Client: Which surface does my nanobody cover on this cupin domain-containing protein from Sphingobacteriales?

The target sequence: MISTRNFKQQGPSESREIKGVRTSVILSTECSGGNLTIIEEEVNVGAGSPPHICNGEDKVILVTNGNFMLFADGKKYEAAKGANIYIPHGTIHSIKNVGTQTGILLVTLTPGGQKSLLKPQSQTVKVFGKNTAAVQDVAKKYNVVFE

The starting nanobody: QVQLVESGGGPVEAGGSLRLSCAASGRTFIVGVMAWFRQAPGKEREFLSVLLIKSGRTSIADSVKGRFTMSRDPAKITVYLQMNGLKPEDTAVYYCAADVFSFEDLLGRPSFYDDWGQGTQVTVSS

Computed backbone of the complex, before any changes:
């Protein structure tokens, strides 16, 4: 009976555009009781994320439109519409729109906790969750700068 | 995909210089990094130099530092390898490589790069 598409309790609480990526919250952490966060990323051609680590949550990326190249833990994946990619916490990863049009990603984080993704910090790579010495060493090796 | 074409190889006397070029075509807007490697007969592919496309930053292998310099044409996706003070041990096939990603610790690994040219022969005579 409940539809998340058109229900007023579901919708972006906040959206931000940083370096050609517009991020919107589709399902907030609050609405899921802390279990999930779902965001949509509209990604301009050639844009994407720098290398980063989500150490407090796992990530599932669904390509809803476009063509992307994903780097995750030493492997590269070309992902087109319909591709589903699971990124365990602590995995360094980066994604880039390698298509010819704006691409769209639906990103699920579990457990929820995406508030640091929504902050207007555009110049550094983010580590979400505990930033251990081991995480810092990996991130530095991949040219990642922490906040 | 990105197509890479090397040029500028050939025979050269010891102590001489050569300038290699690598021109990229195709989906060049996605290229994040371009690199030079070489492979001498019976040896593994050796990293020489890399250039990060967005920043223009370069890095060069210690084995050729001071003799080889990498640069780019700012107007197009073309990179160069200037090789000075050439020695017979520099004889090899020189390869251009490119990739979408520019992860600094991986740039020295041939397996990191998805796109490769066919190579150009450099032969240094004594």
């Amino acid at each position: 009976m409940i539809s998340t598409r058109n229900f007023k309790q579901q919708g972006p609480s906040e959206s931000r555009e940083i370096k050609g990526v517009r991020t919107s919250v589709i399902l907030s952490t609050e609405c899921s009781g802390g279990n999930l966060t779902i965001i949509e990323e509209e990604v301009n051609v050639g844009a994407g994320s720098p290398p980063h680590i989500c150490n407090g949550e796992d990530k599932v990326i669904l390509v809803t439109n476009g063509n992307f190249m994903l780097f995750a833990d030493g492997k590269k994946y070309e992902a087109a519409k319909g591709a589903n990619i699971y990124i365990p916490h602590g995995t360094i990863h980066s994604i880039k729109n390698v298509g010819t049009q704006t691409g769209i990603l639906l990103v699920t984080l579990t457990p929820g906790g995406q508030k640091s993704l929504l902050k207007p910090q555009s110049q550094t790579v983010k580590v979400f969750g505990k930033n251990t010495a081991a995480v810092q060493d990996v991130a530095k090796k991949y040219n990642v700068v922490f906040e | 995909q990105v197509q890479l074409v090397e040029s500028g190889g050939g025979p050269v006397e010891a102590g001489g210089s050569l300038r290699l070029s690598c021109a990229a075509s195709g989906r060049t807007f996605i290229v994040g990094v371009m690199a030079w490697f070489r492979q001498a007969p019976g040896k593994e592919r050796e990293f020489l130099s890399v250039l990060l496309i967005k920043s223009g930053r370069t890095s060069i292998a210690d084995s050729v530092k001071g003799r080889f310099t990498m640069s780019r044409d700012p107007a197009k996706i073309t990179v160069y390898l200037q090789m000075n003070g050439l020695k017979p041990e520099d004889t090899a096939v020189y390869y251009c490589a490119a990739d979408v990603f520019s992860f600094e610790d991986l740039l020295g690994r041939p397996s990191f790069y998805d796109d490769w040219g066919q190579g150009t022969q450099v032969t240094v005579s004594s």

Consultant: It covers a patch of strands and adjoining loops, including target Met69, Phe71, Lys76 and Lys96, using its CDR1 and CDR3 loops. Numbering runs sequentially along each chain, with no antibody scheme. The structures and each mutation's effect are computed, not measured.

Client: Where does F101L stand against the starting design, our first baseline?

Consultant: Behind it, by prediction. Phe101 in CDR3 rests against target Met69, Leu70, Phe71, Lys76, Ser94 and Ile95. With leucine, no reliable pose emerges, suggesting this broad patch needs the larger, flat ring.

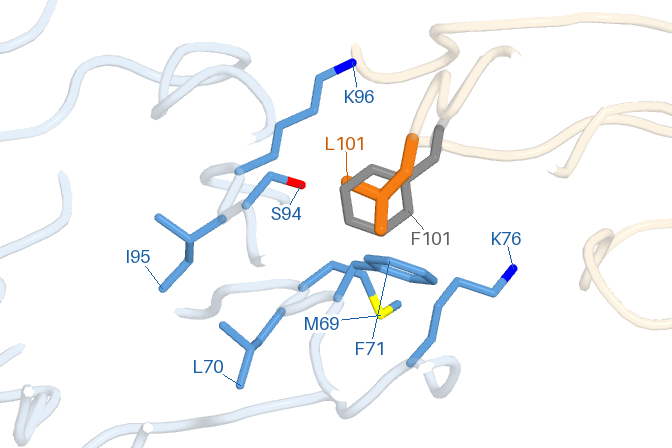
F101L near target Met69, Phe71 and Ile95, with the old side chain gray, the new one orange and target residues blue. Throughout, dashed lines are the polar contacts of just the one model drawn; only those that persist from model to model count as bonds in the text.

Client: If I introduce I30W, does binding go down?

Consultant: Yes, predicted binding drops. Ile30 in CDR1 touches target Val98 and hydrogen-bonds through its backbone to target Lys96. Tryptophan leaves the pose uncertain, perhaps because it is too bulky here.

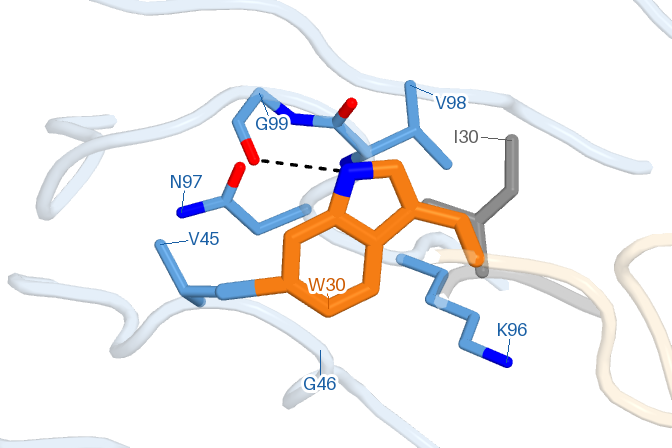
I30W beside target Lys96 and Val98.

Client: How does L106I alter recognition?

Consultant: Modelled recognition is about unchanged. Leu106 in CDR3 leans on target Phe71, while isoleucine makes no lasting contact, so that touch seems dispensable.

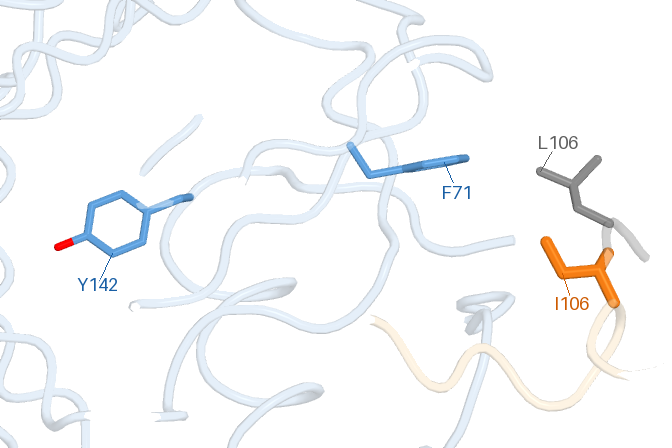
L106I with target Phe71 and Tyr142.

Client: Would F103L be an upgrade?

Consultant: No, a predicted downgrade. Phe103 in CDR3 contacts target Pro51, Phe71, Ser94 and Tyr142. Leucine is also hydrophobic but gives no dependable pose, so hydrophobicity alone seems insufficient.

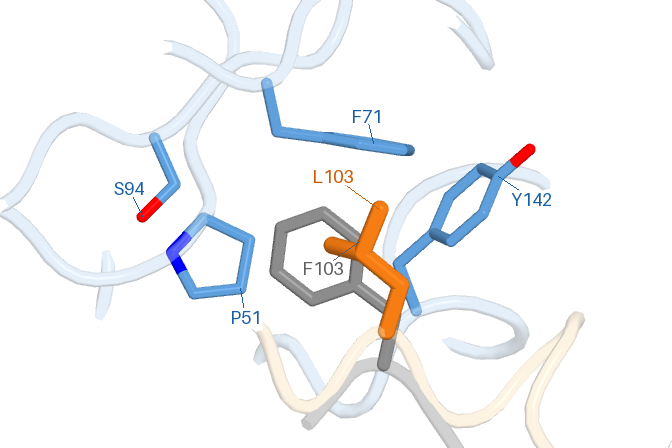
F103L laid onto the earlier pose, near target Pro51, Phe71 and Tyr142.

Client: Does F103V outperform the baseline?

Consultant: Yes, it is predicted to, and becomes the new baseline. Valine keeps only target Pro51 and Phe71, the pose shifts, and binder Arg27 loses its salt bridge to target Glu78. Those losses don't explain a gain. Since leucine fared poorly, valine's compact, beta-branched shape may be what suits the spot.

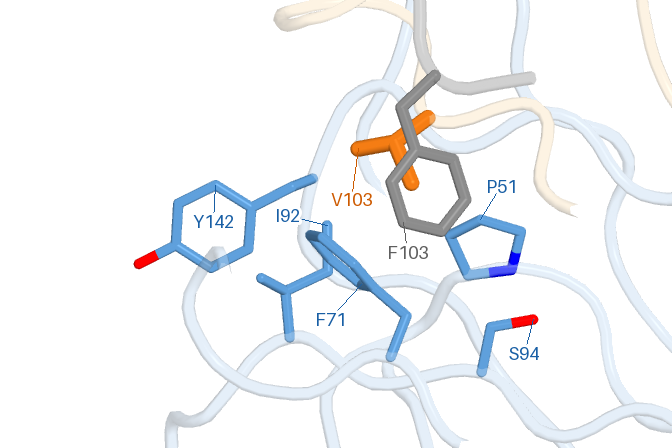
F103V beside target Pro51 and Phe71.

Client: Where does I30L+G32D+R57S stand?

Consultant: Ahead in the predictions, so all three carry forward. Leu30 keeps isoleucine's contacts. In CDR1, Gly32 only grazed target Lys96, whereas negatively charged Asp32 forms a salt bridge with it. Position 57 in CDR2 has no stable contact either way. The pose shifts, and binder Phe101 replaces Val100 in packing against that lysine. The bridge plausibly helps, but this design cannot separate the mutations.

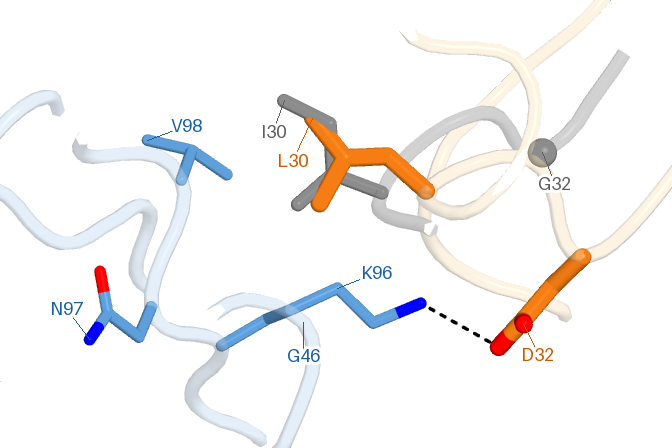
I30L and G32D near target Lys96 and Val98.

Client: With S57V+Y113E, does binding go down?

Consultant: Yes, predicted binding falls sharply, and no trustworthy pose remains. Binder Ser57 had no regular contact, and Tyr113 in CDR3 only brushed target Lys76. Glutamate might seem a good match for that lysine, but losing the tyrosine could unsettle the loop. Either mutation may be responsible.

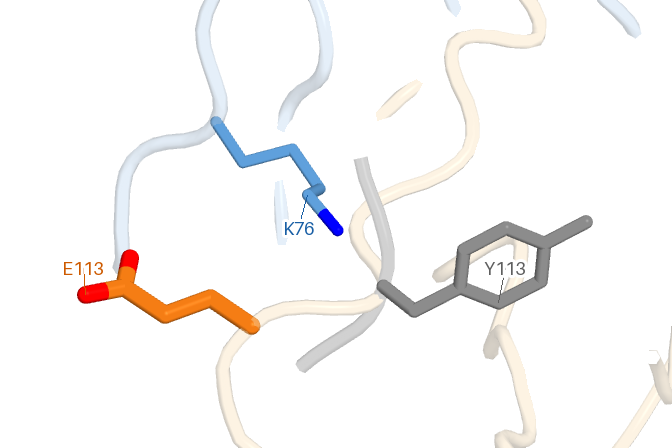
Y113E laid onto the earlier pose, near target Lys76.

Client: How does going back with V103F alter recognition?

Consultant: Modelled recognition worsens. In this baseline Val103 touches just target Phe71; phenylalanine also reaches Pro51, Ile92 and Ser94, and the pose shifts. Touching more is not necessarily fitting better, and valine stays.

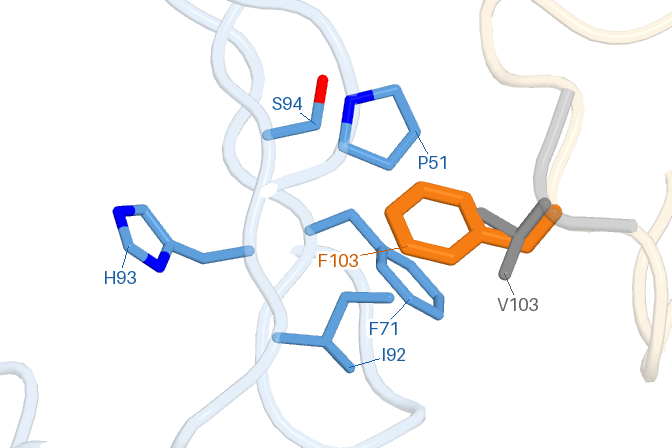
V103F among target Pro51, Phe71, Ile92 and Ser94.

Client: Would G108L be an upgrade?

Consultant: No, more of a wash, as computed. The pose shifts, but neither residue at this CDR3 position holds a target contact. We keep glycine.

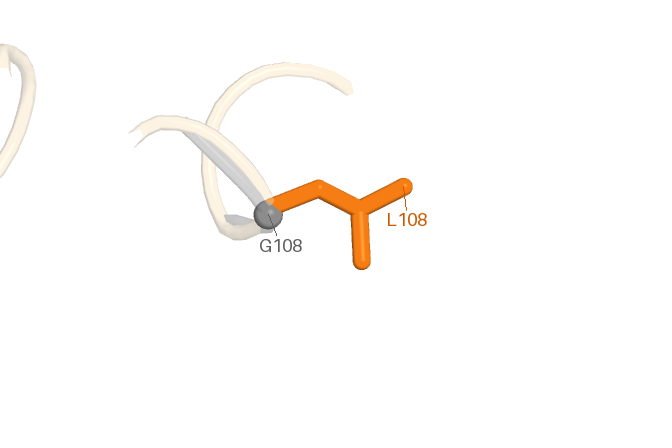
G108L with the old binder laid onto the new pose and no target residue close enough to draw.

Client: Does L30I outperform the baseline?

Consultant: No, it is predicted to underperform by a wide margin. Both residues touch target Val98 and make the backbone hydrogen bond to target Lys96, so the contacts don't explain it. The pose shifts, and isoleucine's branch next to the backbone may sit poorly in this version of CDR1.

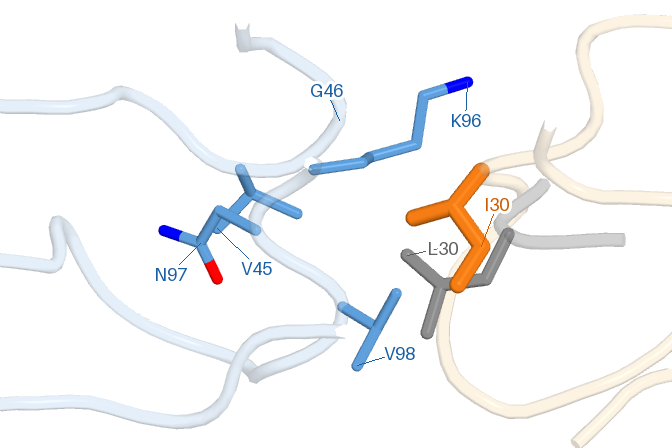
L30I beside target Lys96 and Val98.

Client: Where does V100I stand?

Consultant: Ahead, by prediction, making it the baseline. Val100 in CDR3 offered a backbone hydrogen bond to target Lys96. Isoleucine keeps it and also packs against that lysine and target Met69, so its extra carbon probably fills a gap. As the pose shifts, binder Leu30 gains contact with target Lys96 while Phe101 loses it, and binder Val103 regains target Pro51.

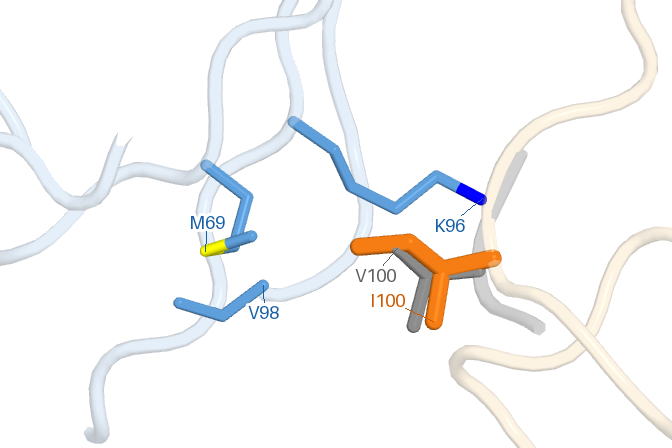
V100I near target Met69, Lys96 and Val98.

Client: If I introduce D99N+D114M, does binding go down?

Consultant: Yes, steeply in the model. Both CDR3 aspartates formed salt bridges with target Lys76. Neutral Asn99 hardly reaches it, and Met114 merely rests against it. Binder Phe101 trades target Lys76 for Lys96, and binder Phe112 loses target Phe71. The lost charge pairing is the likely cause, though each aspartate's share is unknown.

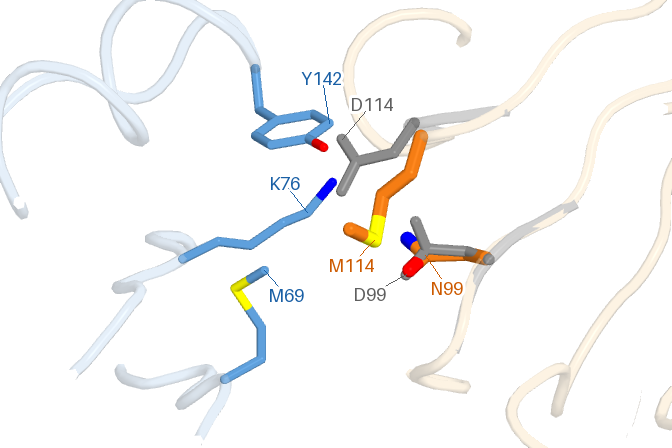
D99N and D114M near target Lys76, with the old binder laid onto the new pose.

Client: How does V33I+S55D alter recognition?

Consultant: Predicted recognition is much the same, so the baseline stands. Neither position 33 in CDR1 nor 55 in CDR2 engages the target steadily, before or after.

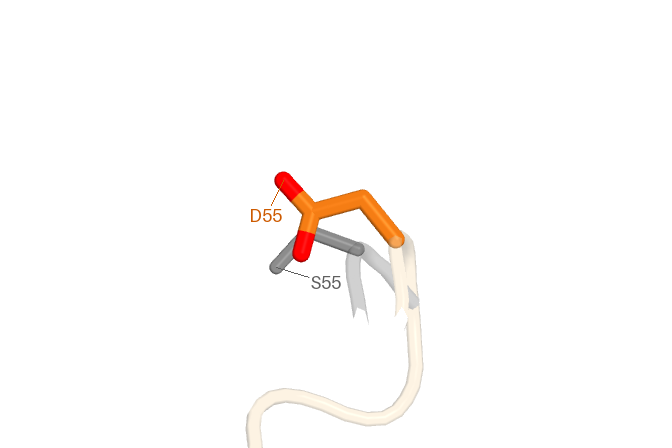
S55D, with no target residue near enough to draw.

Client: Would D105S be an upgrade?

Consultant: No, a large predicted downgrade, with a different pose. Asp105 in CDR3 touched target Lys141 in the starting design, but has no persistent contact in this baseline, and neither does serine. Contacts offer no explanation; the aspartate may help shape the loop.

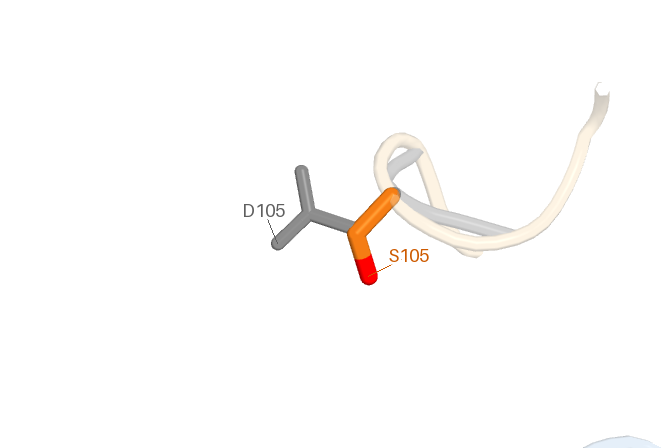
D105S with the old binder laid onto the new pose and no target residue within drawing range.

Client: Does S102D+L106W outperform the baseline?

Consultant: Yes, it is predicted to, and both are kept. Position 102 in CDR3 just skims target Pro51 either way. Leu106 touched only target Phe71, while the broad ring of Trp106 also covers Gly74 and Ile92. Binder Val103 gains target Ile92, and binder Phe101 regains target Lys96. Wider hydrophobic packing is a plausible reason, but Asp102 may contribute too.

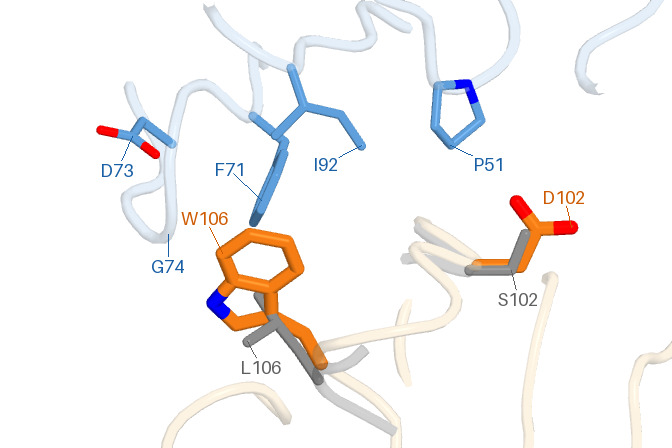
S102D and L106W with target Pro51, Phe71, Gly74 and Ile92.

Client: Which design is best overall?

Consultant: That last one, carrying I30L+G32D+R57S+V100I+S102D+F103V+L106W. It is predicted to bind far better than the start, with a confidently modelled interface.

Its sequence: QVQLVESGGGPVEAGGSLRLSCAASGRTFLVDVMAWFRQAPGKEREFLSVLLIKSGSTSIADSVKGRFTMSRDPAKITVYLQMNGLKPEDTAVYYCAADIFDVEDWLGRPSFYDDWGQGTQVTVSS

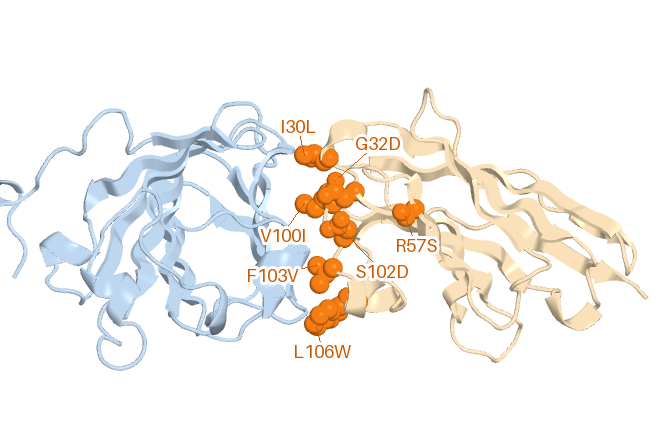
The final complex, with the target pale blue, the binder pale orange and side chains that differ from the start as orange spheres.

Client: So what does this target want from a binder?

Consultant: The predictions favor hydrophobic packing flanked by acidic residues. In the binder's CDR3, that means aromatic Phe101 over target Met69 and Phe71, Ile100 against target Met69 and Lys96, and compact Val103 by target Pro51. In CDR1, they prefer Leu30 beside target Val98. Binder Asp99 and Asp114 pair with target Lys76. Binder Asp32, pairing with target Lys96, and Trp106, covering target Phe71 and Ile92, belong to favored combinations, although neither is tested alone.

They disfavor leucine at binder position 101, leucine or phenylalanine at 103, tryptophan or isoleucine at 30, and neutralizing both aspartates around target Lys76. They also argue against S57V+Y113E and D105S, even though those positions make little direct contact.